# Shaping a nanobody against a GIY-YIG nuclease superfamily protein

The target, a GIY-YIG nuclease superfamily protein from Hyphomicrobiales: MDGAYVYILKCADGSYYAGTARDGLQRRVDEHNAGSFGGYTALRRPVALVFSQWFERVTDAIAAERQIKGWSRAKRKL

The starting nanobody, numbered sequentially rather than by an antibody scheme: DVQLVESGGGLVQPGGSLRLSCAASESISRDTFYAWYRQGPGEQRELVAVILMGDDAFYADSVKGRFTISRDNAKNMVYLLMSNLRPEDTAVYYCNRGPKRPWGQGTQVTVSS

Modelled complex:
């Protein structure tokens, strides 16, 4: 209830997407692959889960997500 | 049932190097992912480095170019090679594998100037 996953998806074009999910991590991945979120991942399906970490506090998961999103931009040179 | 034990911490001078180890009690494979975190005096556990499925690695900006995460599947080990250490790197370092596992005891790294 008071925790969340941070996760990273690898998209079909080789790029990465980071997100958080309060519960139902597999459901969240399935929703991305169904196109339910639209946007970045829907246009780059299929996506695969390549990292996840549970944090007991949602705020820690959000902080980790922000770190990872910054890394993704900095790593444009893949 | 997977046990992850951190080791290799210590007291080191600025500019020094350490290699932290994370020993896993079961097989490590390319189909898993690991991360190193640190928690300095004060609070929040900070993500430092991630090795993804397929061996891509990402790093926090504060350690990029100085730290390297790696794994050795044959030895069931994950490593964090730290070089050019600074006082700001002082922290307890933890490894973990997702998605949902207890945190270990960590290993203390102290960089004293």
């Amino acid at each position: 209830m008071d925790g969340a996953y941070v996760y990273i998806l690898k998209c079909a074009d080789g790029s990465y997407y980071a997100g958080t999910a309060r519960d139902g991590l597999q459901r969240r991945v399935d929703e991305h692959n169904a196109g339910s979120f639209g946007g970045y991942t829907a246009l780059r399906r299929p996506v695969a889960l390549v990292f996840s970490q549970w944090f007991e506090r949602v705020t820690d998961a959000i902080a980790a997500e922000r770190q990872i999103k910054g890394w993704s931009r900095a790593k444009r040179k893949l | 049932d997977v046990q992850l034990v951190e080791s290799g911490g210590g007291l080191v001078q600025p500019g020094g190097s350490l290699r932290l180890s994370c020993a896993a009690s079961e097989s490590i494979s390319r189909d898993t992912f690991y991360a190193w975190y640190r928690q300095g005096p004060g609070e929040q556990r900070e993500l430092v480095a991630v090795i993804l499925m397929g061996d891509d690695a990402f790093y926090a900006d504060s350690v990029k170019g100085r730290f390297t995460i790696s794994r050795d599947n044959a030895k069931n080990m994950v490593y964090l090679l730290m070089s050019n250490l600074r006082p700001e790197d002082t922290a307890v370092y933890y490894c973990n594998r997702g998605p949902k596992r207890p945190w270990g005891q960590g290993t203390q790294v102290t960089v004293s100037s």

All the structures and outcomes here were computed predictions, not measurements.

## Phenylalanine 33 to arginine, phenylalanine 58 to valine

We began with two of the binder's aromatic rings. Phe33, in CDR1, lay against the target's Val50, Phe51 and Ser52; Phe58, in CDR2, against its Tyr16, Trp71 and Lys75. Changing both was expected to hurt badly. No reliable binding arrangement emerged, and neither change could be blamed alone.

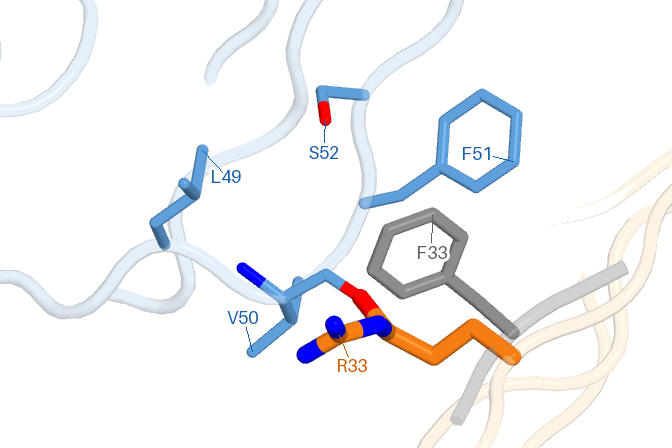
Phenylalanine 33 to arginine near target Val50, Phe51 and Ser52, with the old side chain gray, the new one orange and target residues blue. These views use one predicted model apiece and draw its polar contacts as dashes; some don't hold up in repeat predictions, and the text doesn't count them.

## Aspartate 56 to glutamate

The binder's Asp56, in CDR2, hydrogen-bonded to the target's Tyr16. Lengthening it was expected to make little difference, so the starting design remained the running best. Glutamate kept the bond and also rested against that tyrosine, while binder Ala60 lost touch with target Trp71.

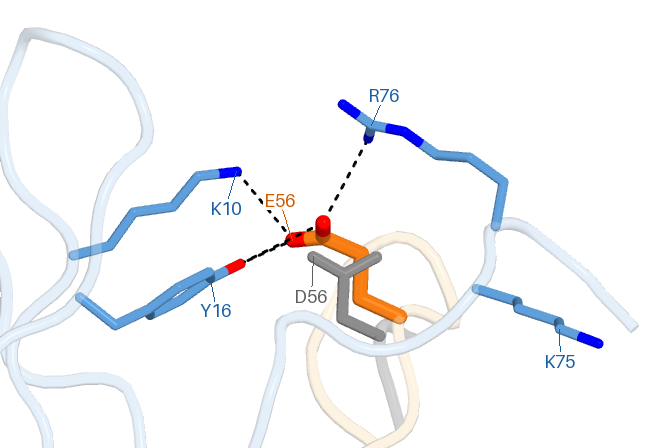
Aspartate 56 to glutamate, near target Tyr16 and Lys75.

## Aspartate 56 to isoleucine

Here the same partner of target Tyr16 became a hydrocarbon. This was expected to hurt greatly, and the complex could not be modelled with confidence. Isoleucine's side chain cannot hydrogen-bond, which probably mattered beside the tyrosine's hydroxyl.

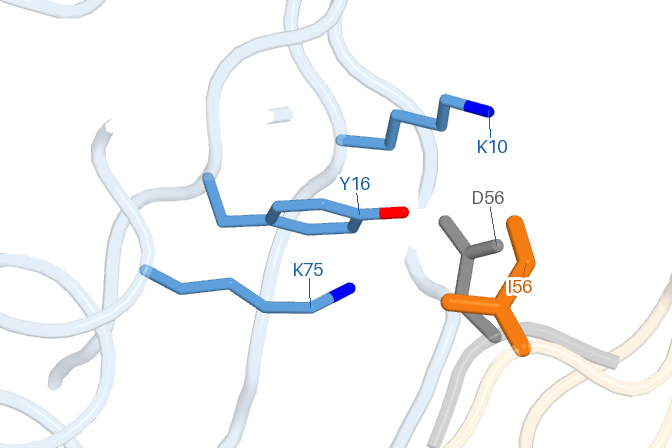
Aspartate 56 to isoleucine, overlaid on the earlier pose near target Tyr16.

## Phenylalanine 33 to isoleucine

Now the binder's ring against target Val50, Phe51 and Ser52 was changed on its own. The variant was expected to hurt severely, and it found no dependable pose. Being hydrophobic was evidently not enough; isoleucine branches close to the backbone and may have fitted awkwardly.

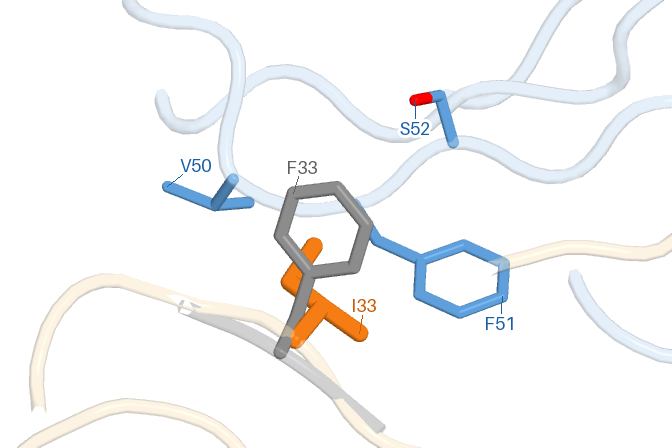
Phenylalanine 33 to isoleucine, overlaid on the earlier pose near target Val50, Phe51 and Ser52.

## Leucine 52 to aspartate

In CDR2, the binder's Leu52 nestled among the target's Tyr16, Val50 and Phe51. Aspartate was expected to hurt a great deal. The docking became uncertain, plausibly because a charge is costly to bury among such greasy neighbors.

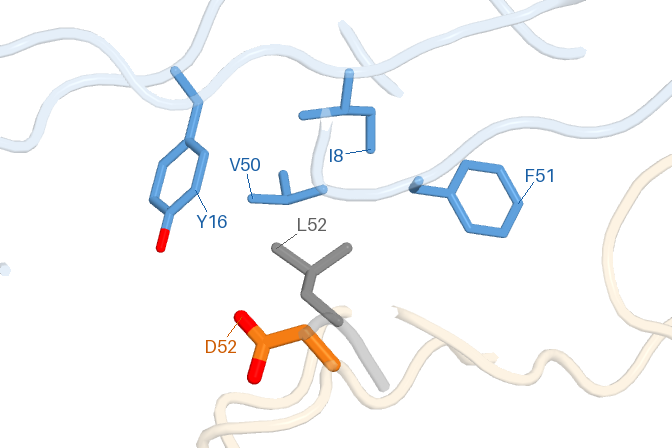
Leucine 52 to aspartate, overlaid on the earlier pose near target Tyr16, Val50 and Phe51.

## Alanine 35 to leucine

The methyl group of binder Ala35, in CDR1, touched the target's Phe51. Enlarging it was expected to hurt badly. With no trustworthy pose to inspect, we could only infer that leucine lacked room.

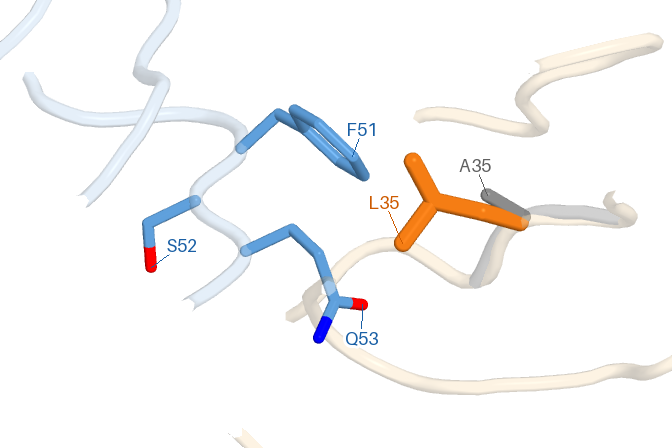
Alanine 35 to leucine, overlaid on the earlier pose near target Phe51.

## Methionine 53 to tyrosine, phenylalanine 58 to isoleucine

In CDR2, the binder's Met53 met target Val50 through both packing and a backbone hydrogen bond, while its Phe58 lay against target Tyr16, Trp71 and Lys75. Together the changes were expected to hurt heavily, leaving no convincing complex. Losing the ring at 58 was again a suspect, but again it had company.

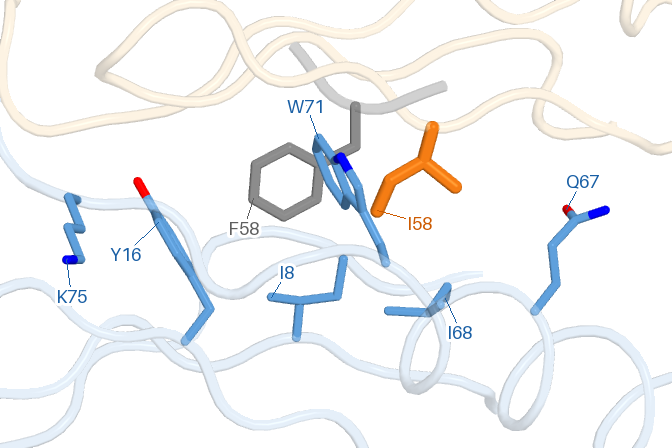
Phenylalanine 58 to isoleucine, near target Tyr16, Trp71 and Lys75.

## Phenylalanine 33 to glycine

What about removing the binder's side chain beside target Val50, Phe51 and Ser52 altogether? That was expected to help, and the variant became the running best.

Gly33 made a backbone hydrogen bond with target Val50. In CDR3, the backbones of binder Arg97 and Gly98 gained bonds to target Gln53 and Trp54, respectively. Meanwhile, binder Pro99 let go of target Tyr5 and Trp54, and binder Gln44 of target Asp60. Glycine probably let the main chain approach the target's strand, something neither the ring nor a branched side chain would favor.

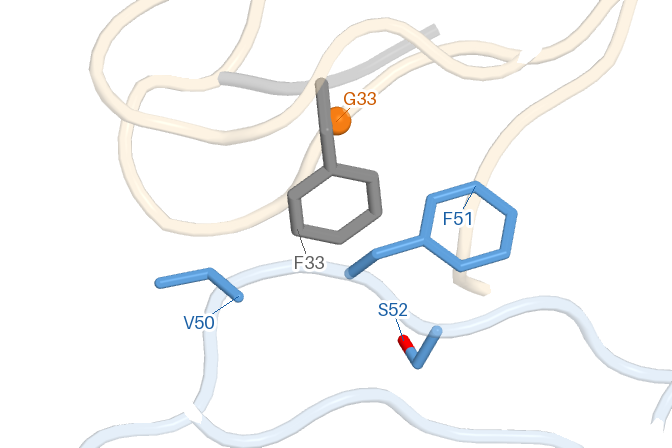
Phenylalanine 33 to glycine, near target Val50, Phe51 and Ser52.

## Glycine 98 to tyrosine

The binder's Gly98 now paired with the backbone of target Ser52 and Trp54. Tyrosine there was expected to hurt greatly. It reached target Phe51 and Ile68 instead, but the backbone bonds vanished, as did the one from binder Arg97 to target Gln53. The bulk seemed to have pushed CDR3 off the strand.

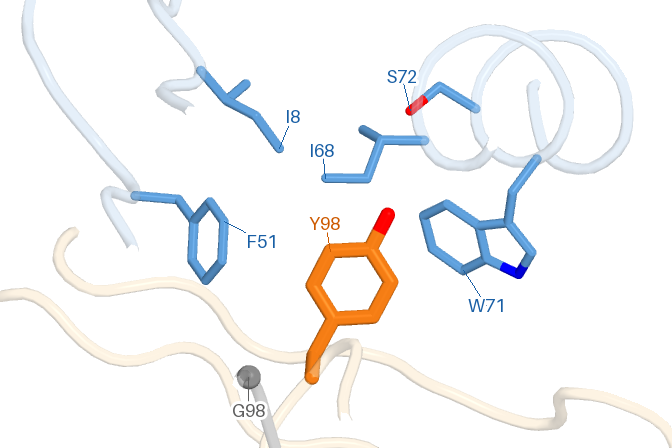
Glycine 98 to tyrosine, with the old binder overlaid on the new pose near target Phe51 and Ile68.

## Tyrosine 34 to glutamine

The binder's Tyr34, in CDR1, only grazed target Phe51. This change was expected to be neutral and was not kept. Glutamine was just as marginal a contact, suggesting that the interface owed little to the ring.

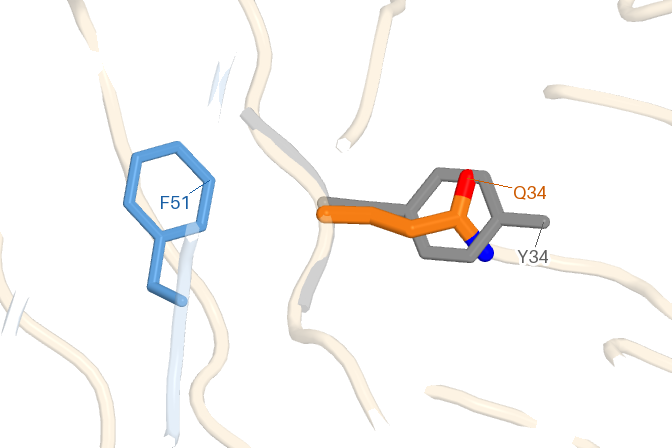
Tyrosine 34 to glutamine, near target Phe51.

## Glycine 33 to isoleucine, tyrosine 59 to isoleucine

Binder Gly33 held its backbone bond to target Val50, whereas binder Tyr59, in CDR2, merely brushed target Trp71. The pair was expected to hurt severely, and no credible pose remained. Isoleucine at 33 had already done this alone, making it the likelier cause.

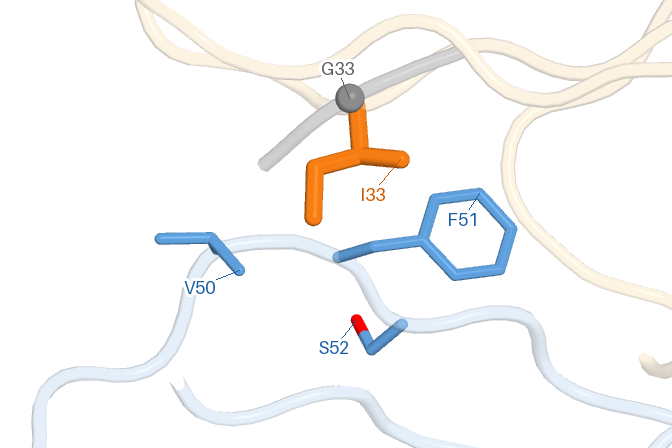
Glycine 33 to isoleucine, overlaid on the earlier pose near target Val50, Phe51 and Ser52.

## Leucine 52 to valine

This variant shortened the binder side chain lying among target Tyr16, Val50 and Phe51. It was expected to help and took over as the running best, with Gly33 retained. Valine still met the target's Tyr16 and Val50, but no longer its Phe51. Perhaps it eased crowding while keeping the patch nonpolar, as aspartate could not.

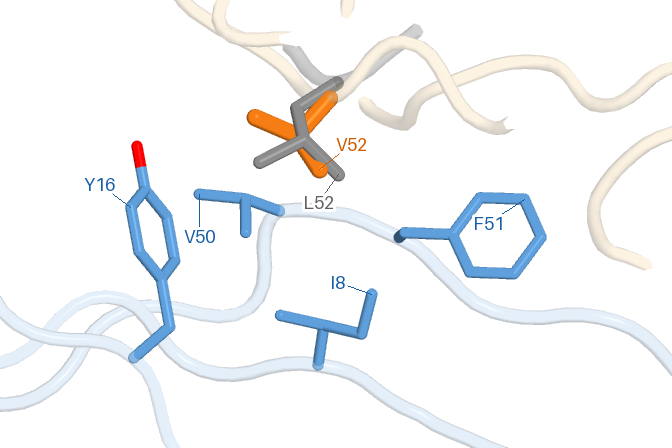
Leucine 52 to valine, near target Tyr16, Val50 and Phe51.

## Glycine 98 to glutamate

We returned to the binder glycine bonded to the backbone of target Ser52 and Trp54. Glutamate was expected to hurt. It leaned on target Tyr5 and Ser52, and binder Phe58 and Lys100 picked up target Leu78 and Tyr5, respectively. But the backbone bonds at 98 were gone, and as with tyrosine, extra packing apparently could not replace them.

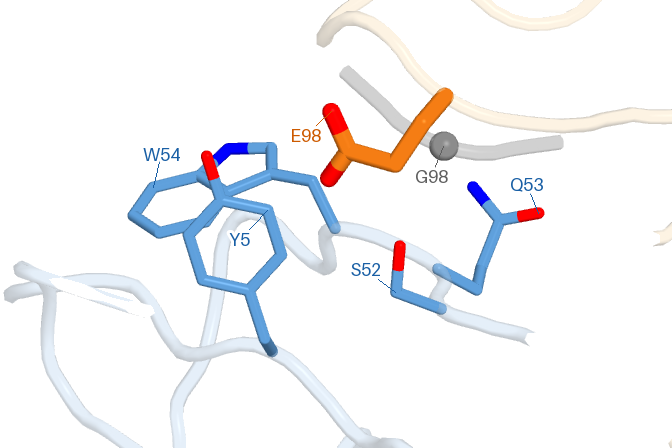
Glycine 98 to glutamate, near target Tyr5, Ser52 and Trp54.

## Aspartate 56 to serine, asparagine 96 to tyrosine

Binder Asp56 both bonded to and rested on target Tyr16, and binder Asn96, in CDR3, sat against target Gln53. This combination was expected to hurt badly. Serine kept only the hydrogen bond, and tyrosine still touched target Gln53. Elsewhere, binder Gly33 and Arg97 lost their backbone bonds, and binder Val52 left target Tyr16. The larger ring may have wedged the surfaces apart, though the two changes were not separated.

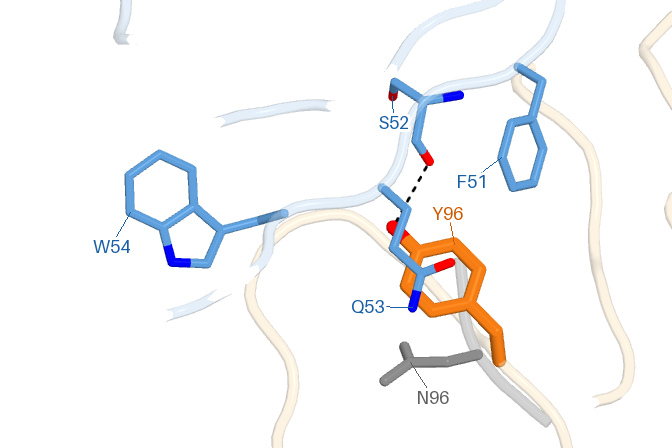
Asparagine 96 to tyrosine, near target Ser52, Gln53 and Trp54.

## Valine 50 to isoleucine, arginine 97 to glycine

The binder's own Val50, in CDR2, touched target Phe51 and Trp71, and its Arg97 bonded through the backbone to target Gln53. These changes were expected to help, and both joined Gly33 and Val52 in the running best.

Isoleucine kept the old neighbors and also reached target Ile8 and Ile68. Gly97 preserved the bond to target Gln53, while binder Gly98 traded its bond with target Trp54 for further bonding to target Ser52. A better-filled hydrophobic pocket, a more pliable loop, or both could have been responsible.

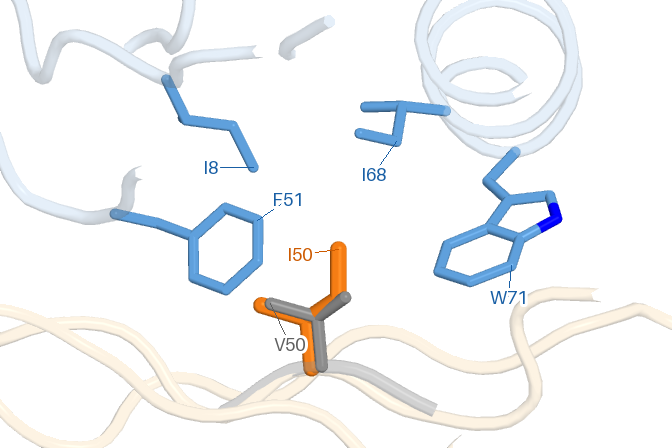
Valine 50 to isoleucine, near target Ile8, Phe51, Ile68 and Trp71.

## Aspartate 31 to glycine

In CDR1, binder Asp31 made only glancing contact with target Leu49. No real effect was expected from glycine, and the running best stood. The new residue had no consistent target partner, so there had probably been little to lose.

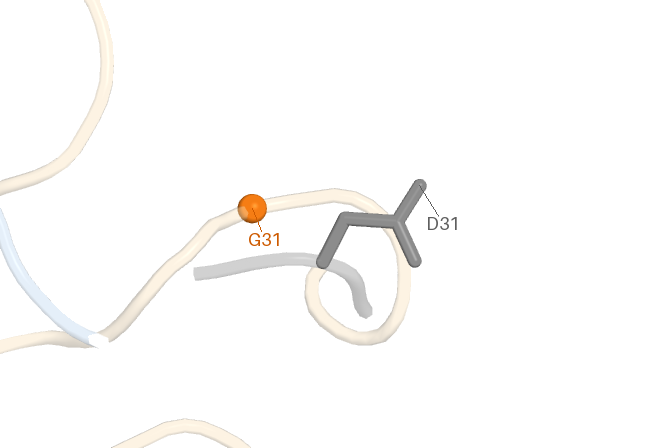
Aspartate 31 to glycine, with the old binder overlaid on the new pose and no target residue near enough to draw.

## Tyrosine 59 to methionine

Binder Tyr59, at the fringe of target Trp71, was now changed alone. Methionine was expected neither to help nor to hurt, and was left behind. It skimmed the same tryptophan, consistent with a peripheral position.

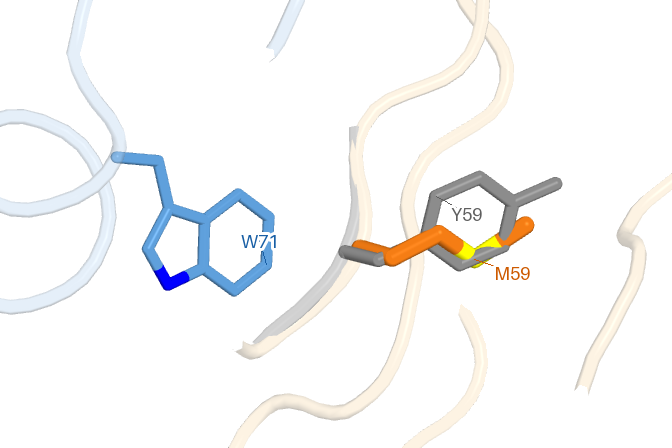
Tyrosine 59 to methionine, near target Trp71.

## Threonine 32 to glycine

The binder's Thr32, in CDR1, lightly touched target Val50, Phe51 and Ser52. The change was expected to matter little and was not adopted. Glycine retained only a faint contact with target Val50, so those touches were probably dispensable.

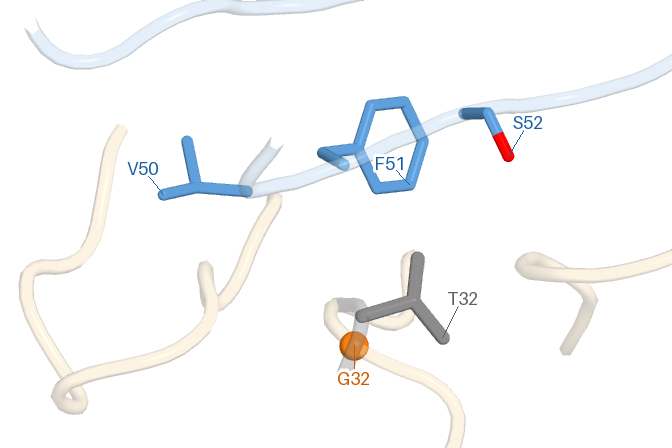
Threonine 32 to glycine, near target Val50, Phe51 and Ser52.

## Tyrosine 34 to methionine

Binder Tyr34 still sat just within reach of target Phe51. Methionine was expected to leave things about the same, and we kept the tyrosine. Like glutamine, it hardly engaged the target, which likely explained the tolerance.

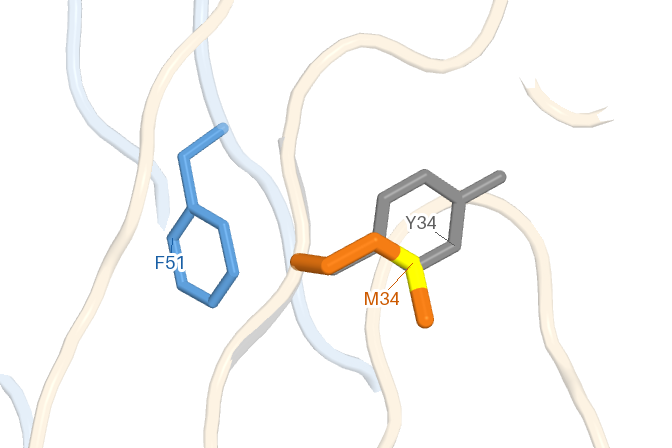
Tyrosine 34 to methionine, near target Phe51.

## The overall best design

The best design carried phenylalanine 33 to glycine, valine 50 to isoleucine, leucine 52 to valine and arginine 97 to glycine. Together these were expected to help greatly relative to the start, and the interface was predicted with confidence.

Its sequence: DVQLVESGGGLVQPGGSLRLSCAASESISRDTGYAWYRQGPGEQRELVAIIVMGDDAFYADSVKGRFTISRDNAKNMVYLLMSNLRPEDTAVYYCNGGPKRPWGQGTQVTVSS

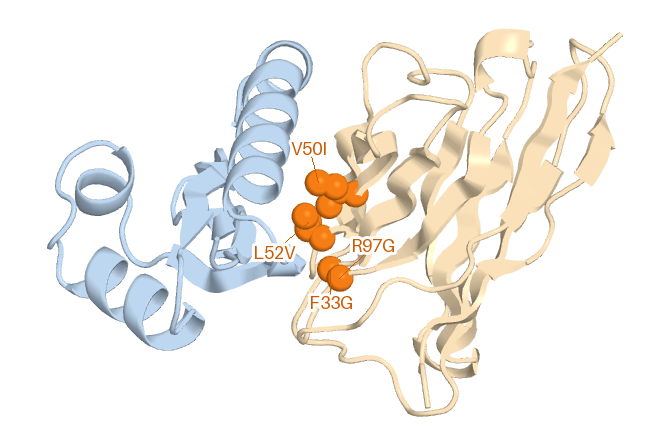
The final complex, with the target pale blue, the binder pale orange and side chains that differ from the start as orange spheres.

## What this target wanted from a binder

First, the predictions favored close backbone contact with the target's strand from Val50 to Trp54. The binder's Gly33, Met53, Gly97 and Gly98 supplied the hydrogen bonds, and glycine was the preferred residue at 33 and 98.

Second, they favored carefully sized hydrophobic side chains around the target's Tyr16, Phe51, Ile68 and Trp71: alanine at binder position 35, valine at 52 and, with its contribution never isolated, isoleucine at 50. Binder Phe58 seemed worth keeping, though it was only changed in pairs. At 56, aspartate or glutamate suited target Tyr16.

The framework also contributed, although these positions went untested: binder Leu47 and Ala60 lay against target Trp71, and binder Tyr37 and Trp103 against target Gln53 and Phe55.

The predictions argued against isoleucine at binder positions 33 and 56, a negative charge at 52, and added bulk at 35, 98 and possibly 96. Single changes at the peripheral positions 31, 32, 34 and 59 were expected to offer little either way.